# Mutating a nanobody against a DUF1257 domain-containing protein

The landmark of this site is a phenylalanine that projects from a target helix to meet the nanobody's CDR1, CDR2 and framework. The target is a DUF1257 domain-containing protein from the Terrabacteria group. All structures here, and all verdicts on whether a mutation strengthens, weakens or preserves binding, are computed rather than measured.

Target sequence: MSHFTRVRTTLTDTATLAAALRELGFAEVEVHDTAQALHGHRGDVRPETAEVIVRRQHLGIASNDLGFARREDGSYEAIVSEFDRRKYGEAWMKKLLSTYGYLTAVAFAEQHGFAIATDEVETEGTRRLTLRRTVV

Starting nanobody (VHH): DVQLVESGGGLVQPGGSLRLSCAASESISIFAPMAWYRQGPGEQRELVAVILPPGFELYADSVKGRFTISRDNAKNMVYLLMSNLRPEDTAVYYCNRGPDGPWGQGTQVTVSS

Predicted complex (target, then binder):
């Protein structure tokens, strides 16, 4: 019997989340204003719903859909198939969060007329980025 | 309607240090970016440092390696630790969540011998 696991995240911005998923290699990411049902590995409609979805045909033959559902506090929780726990586990989630964080930083810098000049990973997981003013 | 109040500025010699504080009137979401800006005499306001979740810090090239931004969510505080200060760091410093204001009075930092 296939099940989903829910994983809390700090992800909040829908467009940046979708972009981060695409950067990680998912060419097709669905974004919905109203949560849509996830599908199980047999194409069955599941009771779990999400606003951001990577459909199972993009994940693998035996996979369920991968979902991100908005919580009341504005953050997303990931809805991950038990079939895919190893593939989309803690290490993958860290990569998603790092990619999301970097895209957030790029967007913020560009909004202020800057580009990212250097990227340093600090002890304890803090990343420090240097901004350089873009040519005006 | 969160109010942000800057403090900790003052007169300091070149090479000196200051810690600026930004006090928020109420809790600010841990998901929200917080930033320090500065405006020197006759200049446009410019971005100095940003703290982003999760664990990203952005710095203008001019302050790289000298300034450190931090936040204490329990106290509703954001800090800017400034070291090895130079005369060109002289400015009014502001904290804000983004570029569009509203802006407070800021805190004056003057670096002079």
């Amino acid at each position: 019997m296939s099940h989903f696991t829910r994983v809390r995240t700090t992800l909040t911005d829908t467009a940046t989340l979708a972009a981060a998923l695409r950067e990680l290699g998912f060419a097709e990411v669905e974004v919905h204003d109203t949560a849509q049902a996830l599908h199980g590995h047999r194409g069955d409609v599941r009771p779990e719903t999400a606003e951001v979805i990577v459909r199972r045909q993009h994940l693998g033959i035996a996979s369920n859909d991968l979902g991100f559902a908005r919580r009341e506090d504005g953050s997303y929780e990931a809805i991950v198939s038990e079939f895919d726990r190893r593939k989309y586990g803690e290490a993958w989630m860290k990569k998603l969060l790092s990619t999301y964080g970097y895209l957030t930083a790029v967007a913020f810098a560009e909004q202020h007329g800057f580009a990212i000049a250097t990227d340093e990973v600090e002890t304890e997981g803090t990343r420090r980025l240097t901004l350089r003013r873009t040519v005006v | 309607d969160v109010q942000l109040v800057e403090s900790g500025g003052g007169l300091v010699q070149p090479g000196g240090s200051l810690r600026l504080s930004c006090a928020a009137s109420e809790s600010i979401s841990i998901f929200a970016p917080m930033a320090w800006y500065r405006q020197g005499p006759g200049e446009q306001r410019e971005l100095v440092a940003v703290i982003l979740p999760p664990g990203f810090e952005l710095y203008a090239d001019s302050v790289k390696g000298r300034f450190t931004i931090s936040r204490d969510n329990a106290k509703n505080m954001v800090y800017l630790l400034m070291s090895n200060l130079r005369p060109e760091d002289t400015a009014v410093y502001y904290c804000n969540r983004g570029p569009d204001g509203p802006w407070g009075q800021g805190t004056q930092v003057t670096v002079s011998s």

Numbering runs sequentially along each chain, not by an antibody scheme. The landmark is target Phe108, covered by binder Pro33, Leu47 and Val50. Beside it, binder Gly55, Glu57, Tyr59 and Asp61 form backbone hydrogen bonds along the target strand from Arg127 to Leu131. Each candidate is made from the template, meaning the best design so far.

## 1. P99E

With P99E in CDR3, predicted affinity is essentially unchanged. Binder Pro99 rests against target His112, whereas the glutamate finds no lasting partner. That proline contact seems dispensable, and the starting design remains the template.

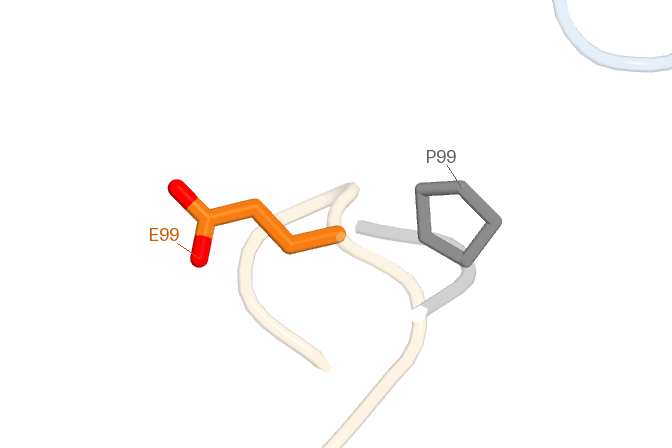
P99E, with the old binder laid onto the new pose, the old side chain gray and the new one orange; target residues, blue in close-ups, are too distant to appear. The close-ups each come from a single predicted structure, whose polar contacts are dashed; a bond that most other predictions lack is treated as absent in the text.

## 2. F56W and Y59F

Combining F56W and Y59F in CDR2 decreases predicted affinity. Binder Phe56 sits between the target's helix (Gly101, Tyr102) and strand (Arg127, Leu129), while binder Tyr59 lies against target Arg128 and pairs with that strand's backbone. The candidate cannot be placed reliably, and the effects of the larger ring and the missing hydroxyl cannot be separated.

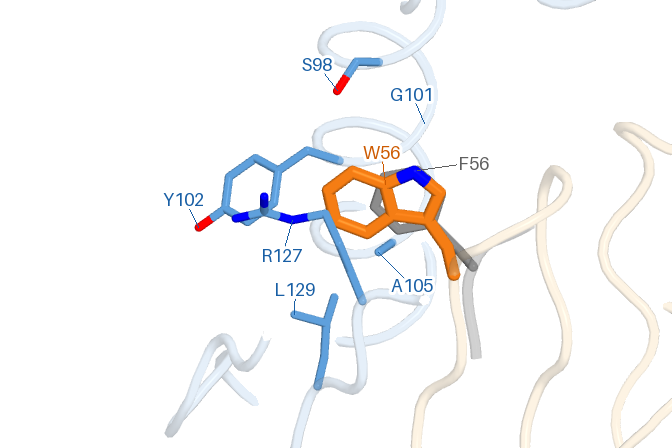
F56W among target Ser98, Gly101, Tyr102, Ala105, Arg127 and Leu129.

## 3. A35G and P54R

The candidate carrying A35G in CDR1 and P54R in CDR2 ranks far lower. Binder Ala35 only grazes target Phe108, as binder Pro54 does target Thr10 and Leu97. These faint contacts explain little, and the new pose is uncertain. Either mutation could loosen the binder's backbone.

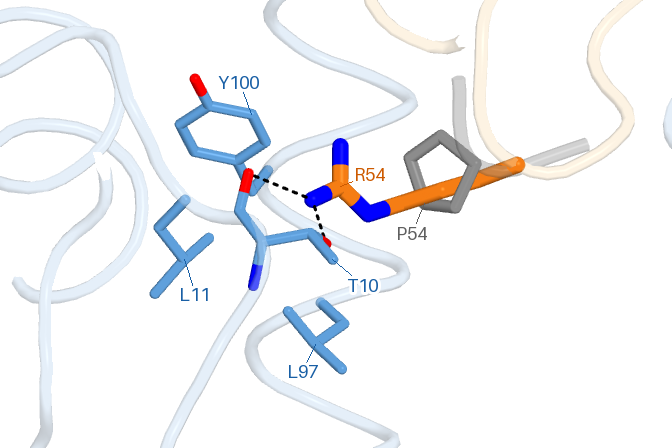
P54R near target Thr10, Leu11, Leu97 and Tyr100.

## 4. F56L

The predicted effect of F56L is negative. Leucine is still hydrophobic, but lacks the broad ring that reaches from target Gly101 and Tyr102 to Arg127 and Leu129. It probably fills this groove less well, although no dependable pose is available to confirm that.

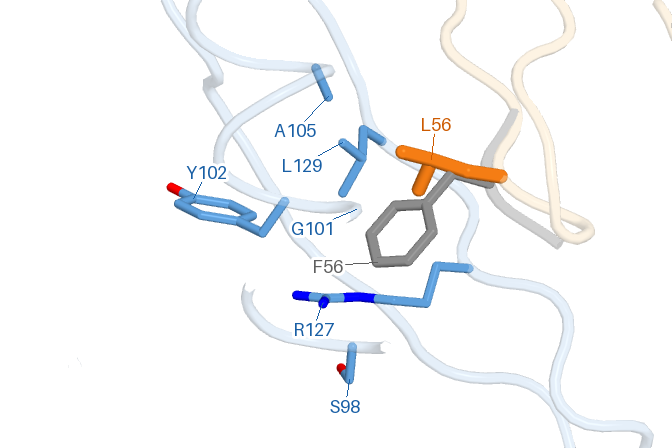
F56L with target Gly101, Tyr102, Arg127 and Leu129.

## 5. F56G

Predicted affinity decreases sharply with F56G. Glycine leaves no side chain to bridge the target's helix and strand, and the binder's placement becomes uncertain. The penalty exceeds leucine's, suggesting that nonpolar bulk matters here, though extra loop flexibility may also contribute.

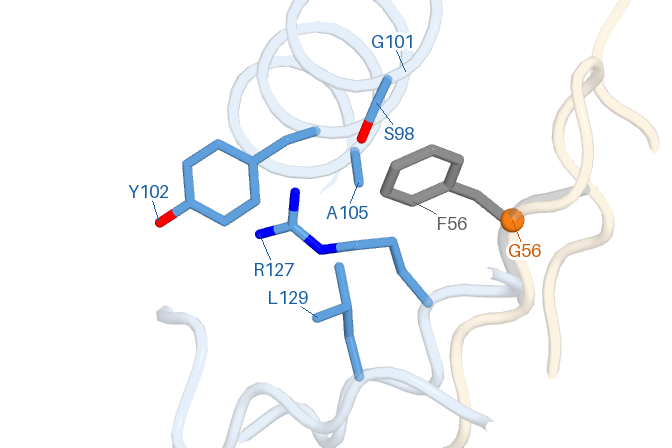
F56G beside target Gly101, Tyr102, Arg127 and Leu129.

## 6. F56W and G98P

Pairing F56W with G98P in CDR3 increases predicted affinity, and this candidate becomes the template. Binder Trp56 keeps the phenylalanine's partners and also reaches target Ser98. Binder Pro98 settles against target Phe108, where glycine had no stable contact. Meanwhile, binder Pro33 leaves Phe108, and target His112 loses its hydrogen bond to binder Tyr37 and its packing with binder Leu47.

The new packing plausibly outweighs these losses, but neither mutation is isolated. F56W also appears in candidate 2, so the accompanying mutation evidently matters.

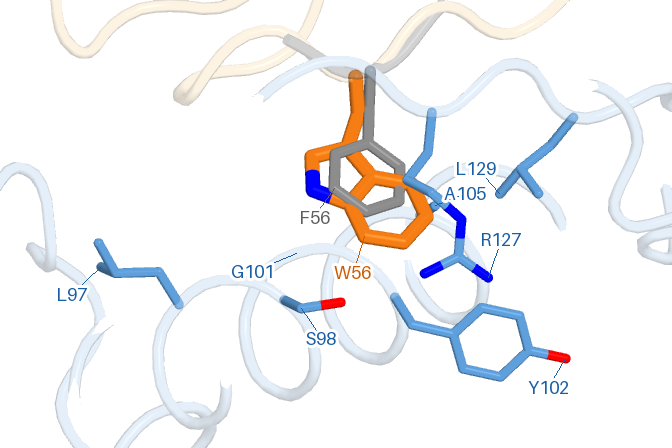
F56W among target Leu97, Ser98, Gly101, Tyr102, Arg127 and Leu129.

## 7. F31L and V50E

Together, F31L in CDR1 and V50E in CDR2 have a strongly negative predicted effect. In the template, binder Phe31 lies across target Thr10, Thr12, Asp73 and Ser75, and binder Val50 touches target Phe108. No trustworthy pose emerges. Burying a carboxylate against Phe108 would probably be costly, but losing the CDR1 ring may hurt too.

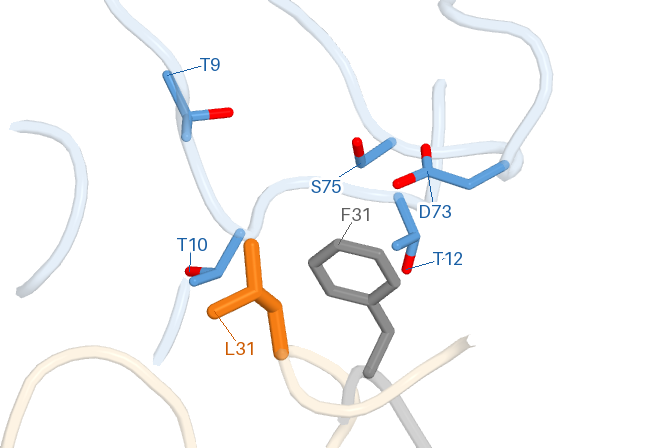
F31L near target Thr10, Thr12, Asp73 and Ser75.

## 8. V50I and P54R

With V50I and P54R, both in CDR2, the design ranks far lower. Isoleucine adds bulk where binder Val50 already meets target Phe108, and arginine replaces a proline that just brushes target Thr10, Leu97 and Gly125. The new geometry is unresolved. P54R has now appeared in two large declines, making it a suspect, though neither tests it alone.

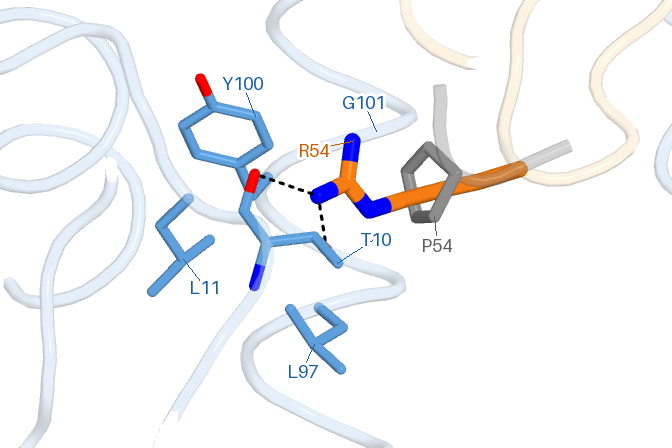
P54R with target Thr10, Leu11, Leu97, Tyr100 and Gly101.

## 9. L52F

L52F in CDR2 decreases predicted affinity. The phenylalanine meets target Thr104, Ala105 and Phe108 just as leucine does, and binder Leu47 even gains contact with Phe108. The contacts therefore don't explain the result. A rigid ring may simply fit this helix face less comfortably.

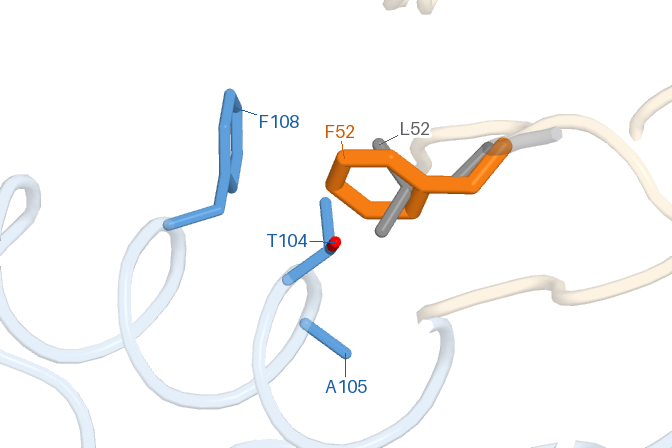
L52F against target Thr104, Ala105 and Phe108.

## 10. F31S

The F31S candidate ranks lower. Binder Phe31 covers target Thr10, Thr12, Asp73 and Ser75, while serine hardly reaches even Thr12. Although this patch is polar, its threonine methyl groups and other carbons offer a packing surface, which a broad ring appears to use better than a small polar side chain.

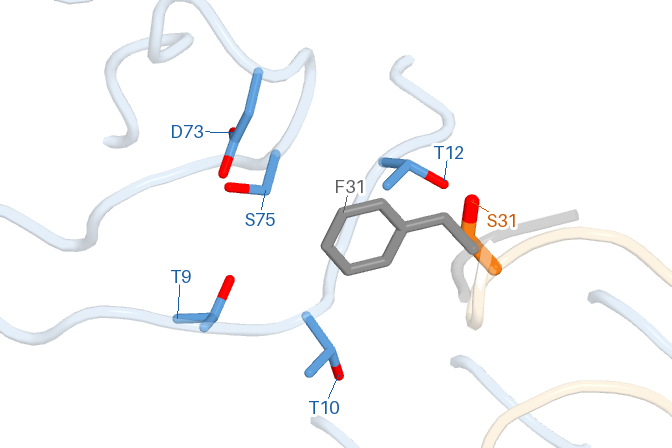
F31S beside target Thr10, Thr12, Asp73 and Ser75.

## 11. P99E

On the current template, the predicted effect of P99E is positive, and the mutation is carried forward. Binder Pro99 has no persistent contact here, whereas Glu99 hydrogen-bonds to target Gln111 and His112 and leans on the histidine. Both side chains can donate hydrogen bonds to a carboxylate.

The same mutation is neutral in candidate 1. Perhaps the neighbouring binder Pro98 now orients the glutamate, although the template has also acquired Trp56.

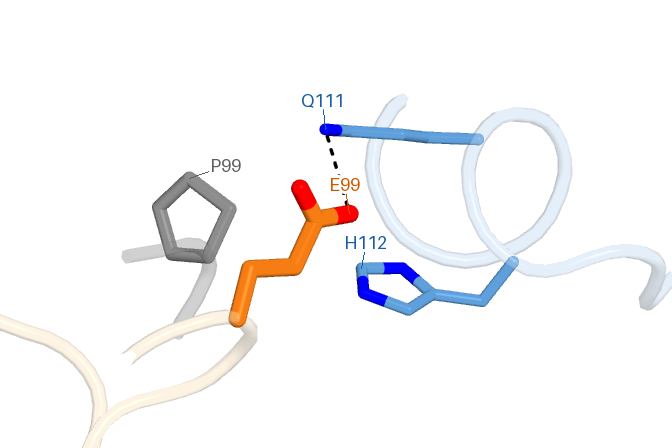
P99E with target Gln111 and His112.

## 12. L58E

Predicted affinity decreases greatly with L58E in CDR2. Binder Leu58 tucks against target Ala105 and Leu131, between helix and strand. The glutamate version has no convincing docked arrangement. A likely reason is that these nonpolar partners cannot compensate a charge for the water it must shed.

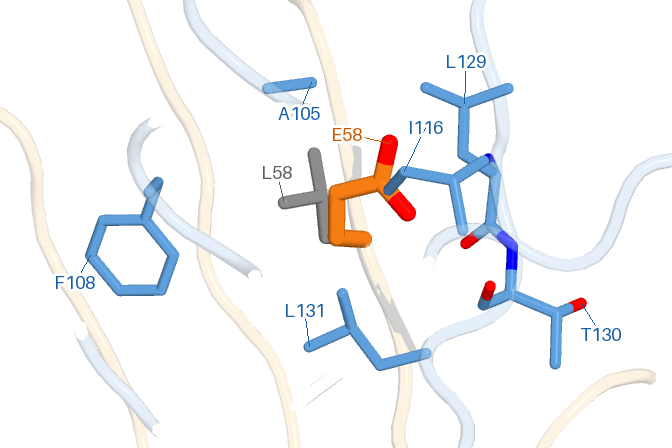
L58E, laid onto the earlier design's pose, with target Ala105, Phe108, Leu129 and Leu131.

## 13. L58V

L58V ranks far lower than the template. Valine retains target Leu131 but no longer reaches Ala105, and binder Glu57 loses its packing against target Arg128. Taken with L58E, this suggests that the position needs leucine's length and shape as well as its hydrophobicity.

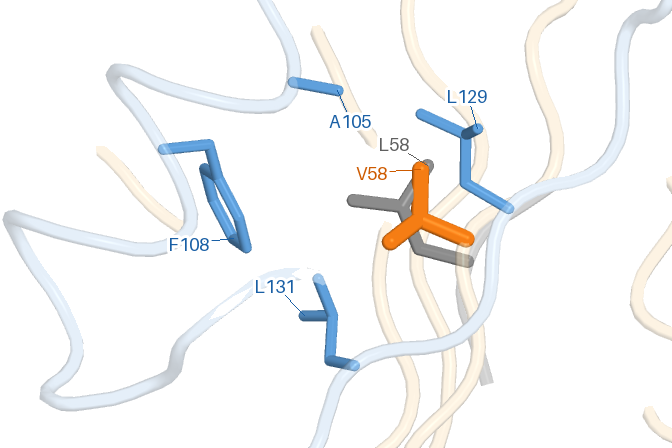
L58V among target Ala105, Phe108, Leu129 and Leu131.

## 14. G55Y

For G55Y in CDR2, the predicted effect is negative. Binder Gly55 only skims target Arg127 in this template, while Tyr55 makes a backbone hydrogen bond with it and touches target Leu97. Those gains don't account for the decline. The loop may favor a backbone shape that glycine adopts more easily.

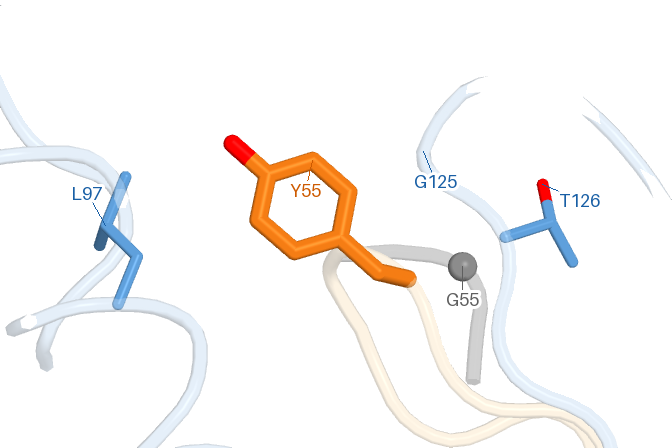
G55Y near target Leu97, Gly125 and Thr126.

## 15. P98R

P98R in CDR3 brings a large decrease in predicted affinity. Binder Pro98 sits against target Phe108, but arginine holds no consistent contact, and binder Leu52 loses Phe108 as well. A compact, rigid, nonpolar residue seems to suit this aromatic surface much better than a long charged one.

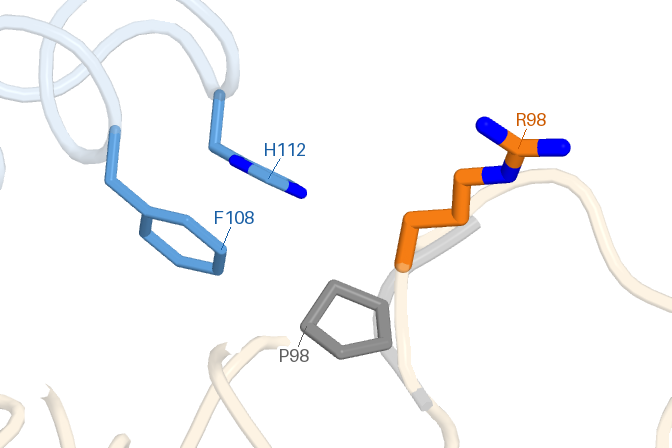
P98R with target Phe108 and His112.

## 16. F31Y and P98I

The combination of F31Y and P98I ranks lower. Binder Tyr31 keeps the ring's contacts with target Thr10, Thr12 and Ser75, adds Asp73, and hydrogen-bonds to Asp73 and Ser75. Binder Ile98 still touches target Phe108, so the contacts offer no explanation. Desolvating the hydroxyl or losing proline's rigidity could each be responsible.

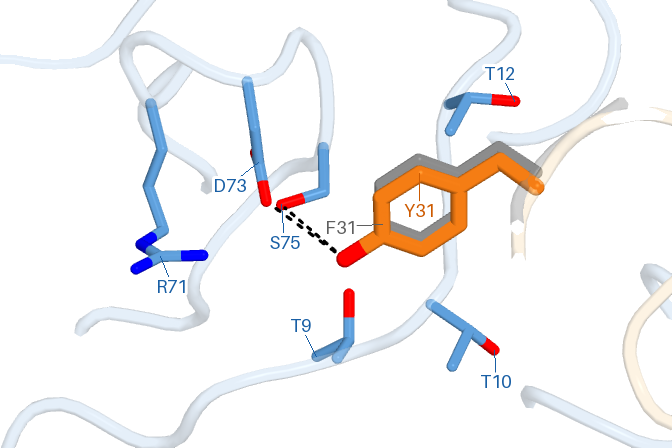
F31Y beside target Thr10, Thr12, Arg71, Asp73 and Ser75.

## 17. F31L and W56Y

With F31L and W56Y, predicted affinity decreases steeply. Binder Leu31 keeps target Thr10 and Thr12 but loses Ser75. Binder Tyr56 stays in the groove, giving up packing with target Ser98 while hydrogen-bonding to the backbone of Ser98 and Tyr102.

Nearby, binder Leu52 loses target Thr104, binder Pro54 gains target Leu97, and binder Gly55 bonds to the backbone of target Arg127. The gains apparently cannot replace the lost packing, though the cost cannot be assigned to either mutation.

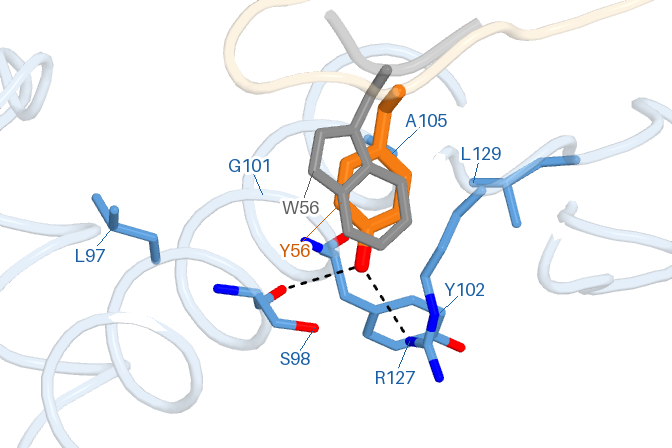
W56Y among target Ser98, Gly101, Tyr102, Arg127 and Leu129.

## 18. P53L

With P53L in CDR2, predicted affinity increases greatly, and the candidate becomes the template. Binder Pro53 makes no sustained contact, whereas leucine reaches target Tyr100 and Thr104. Binder Gly55 regains its backbone hydrogen bond with target Arg127, while binder Leu58 loses target Ala105. Leucine probably helps by covering more of the helix, and removing proline may also let the loop settle against the strand.

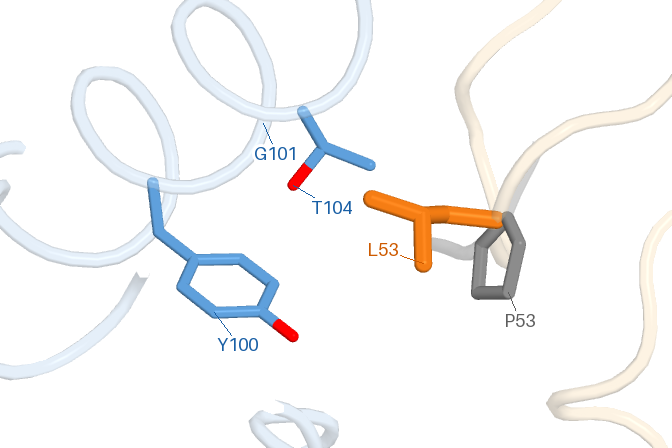
P53L against target Tyr100, Gly101 and Thr104.

## What this target wants from a binder

The best design is candidate 18, carrying P53L, F56W, G98P and P99E. It ranks far higher than the start, and its interface is modelled with confidence.

Final sequence: DVQLVESGGGLVQPGGSLRLSCAASESISIFAPMAWYRQGPGEQRELVAVILLPGWELYADSVKGRFTISRDNAKNMVYLLMSNLRPEDTAVYYCNRPEDGPWGQGTQVTVSS

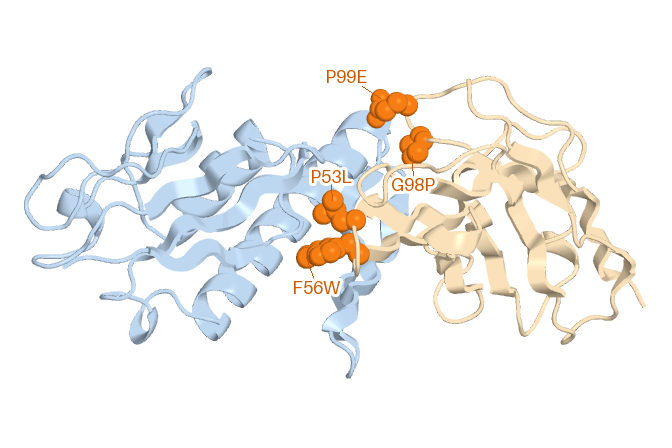
The whole final complex, with the target pale blue, the binder pale orange and side chains that differ from the start as orange spheres.

The predictions favor a binder that pairs with the target's strand and covers the adjacent helix with nonpolar side chains. Binder Gly55, Glu57, Tyr59 and Asp61 supply the backbone pairing. Binder Glu57, Asp61 and Lys64 add salt bridges to target Arg128, Arg132 and Glu120 respectively, though no candidate tests these.

Along the helix, the favored binder has leucines at 52, 53 and 58, and a large aromatic at 56 in the groove. Its Leu47, Val50 and compact Pro98 help enclose target Phe108. At the edges, the predictions prefer binder Phe31 over target Thr10, Thr12 and Ser75, and binder Glu99 near target Gln111 once Trp56 and Pro98 are present.

They argue against shrinking binder positions 31, 56 or 58, placing aromatics at 52 or 55, and introducing charge at 58 or 98. Charges at 50 and 54 also look risky, but appear only in paired mutations. Extra contacts alone do not ensure higher predicted affinity: the side chain's shape and its neighbours seem to matter as well.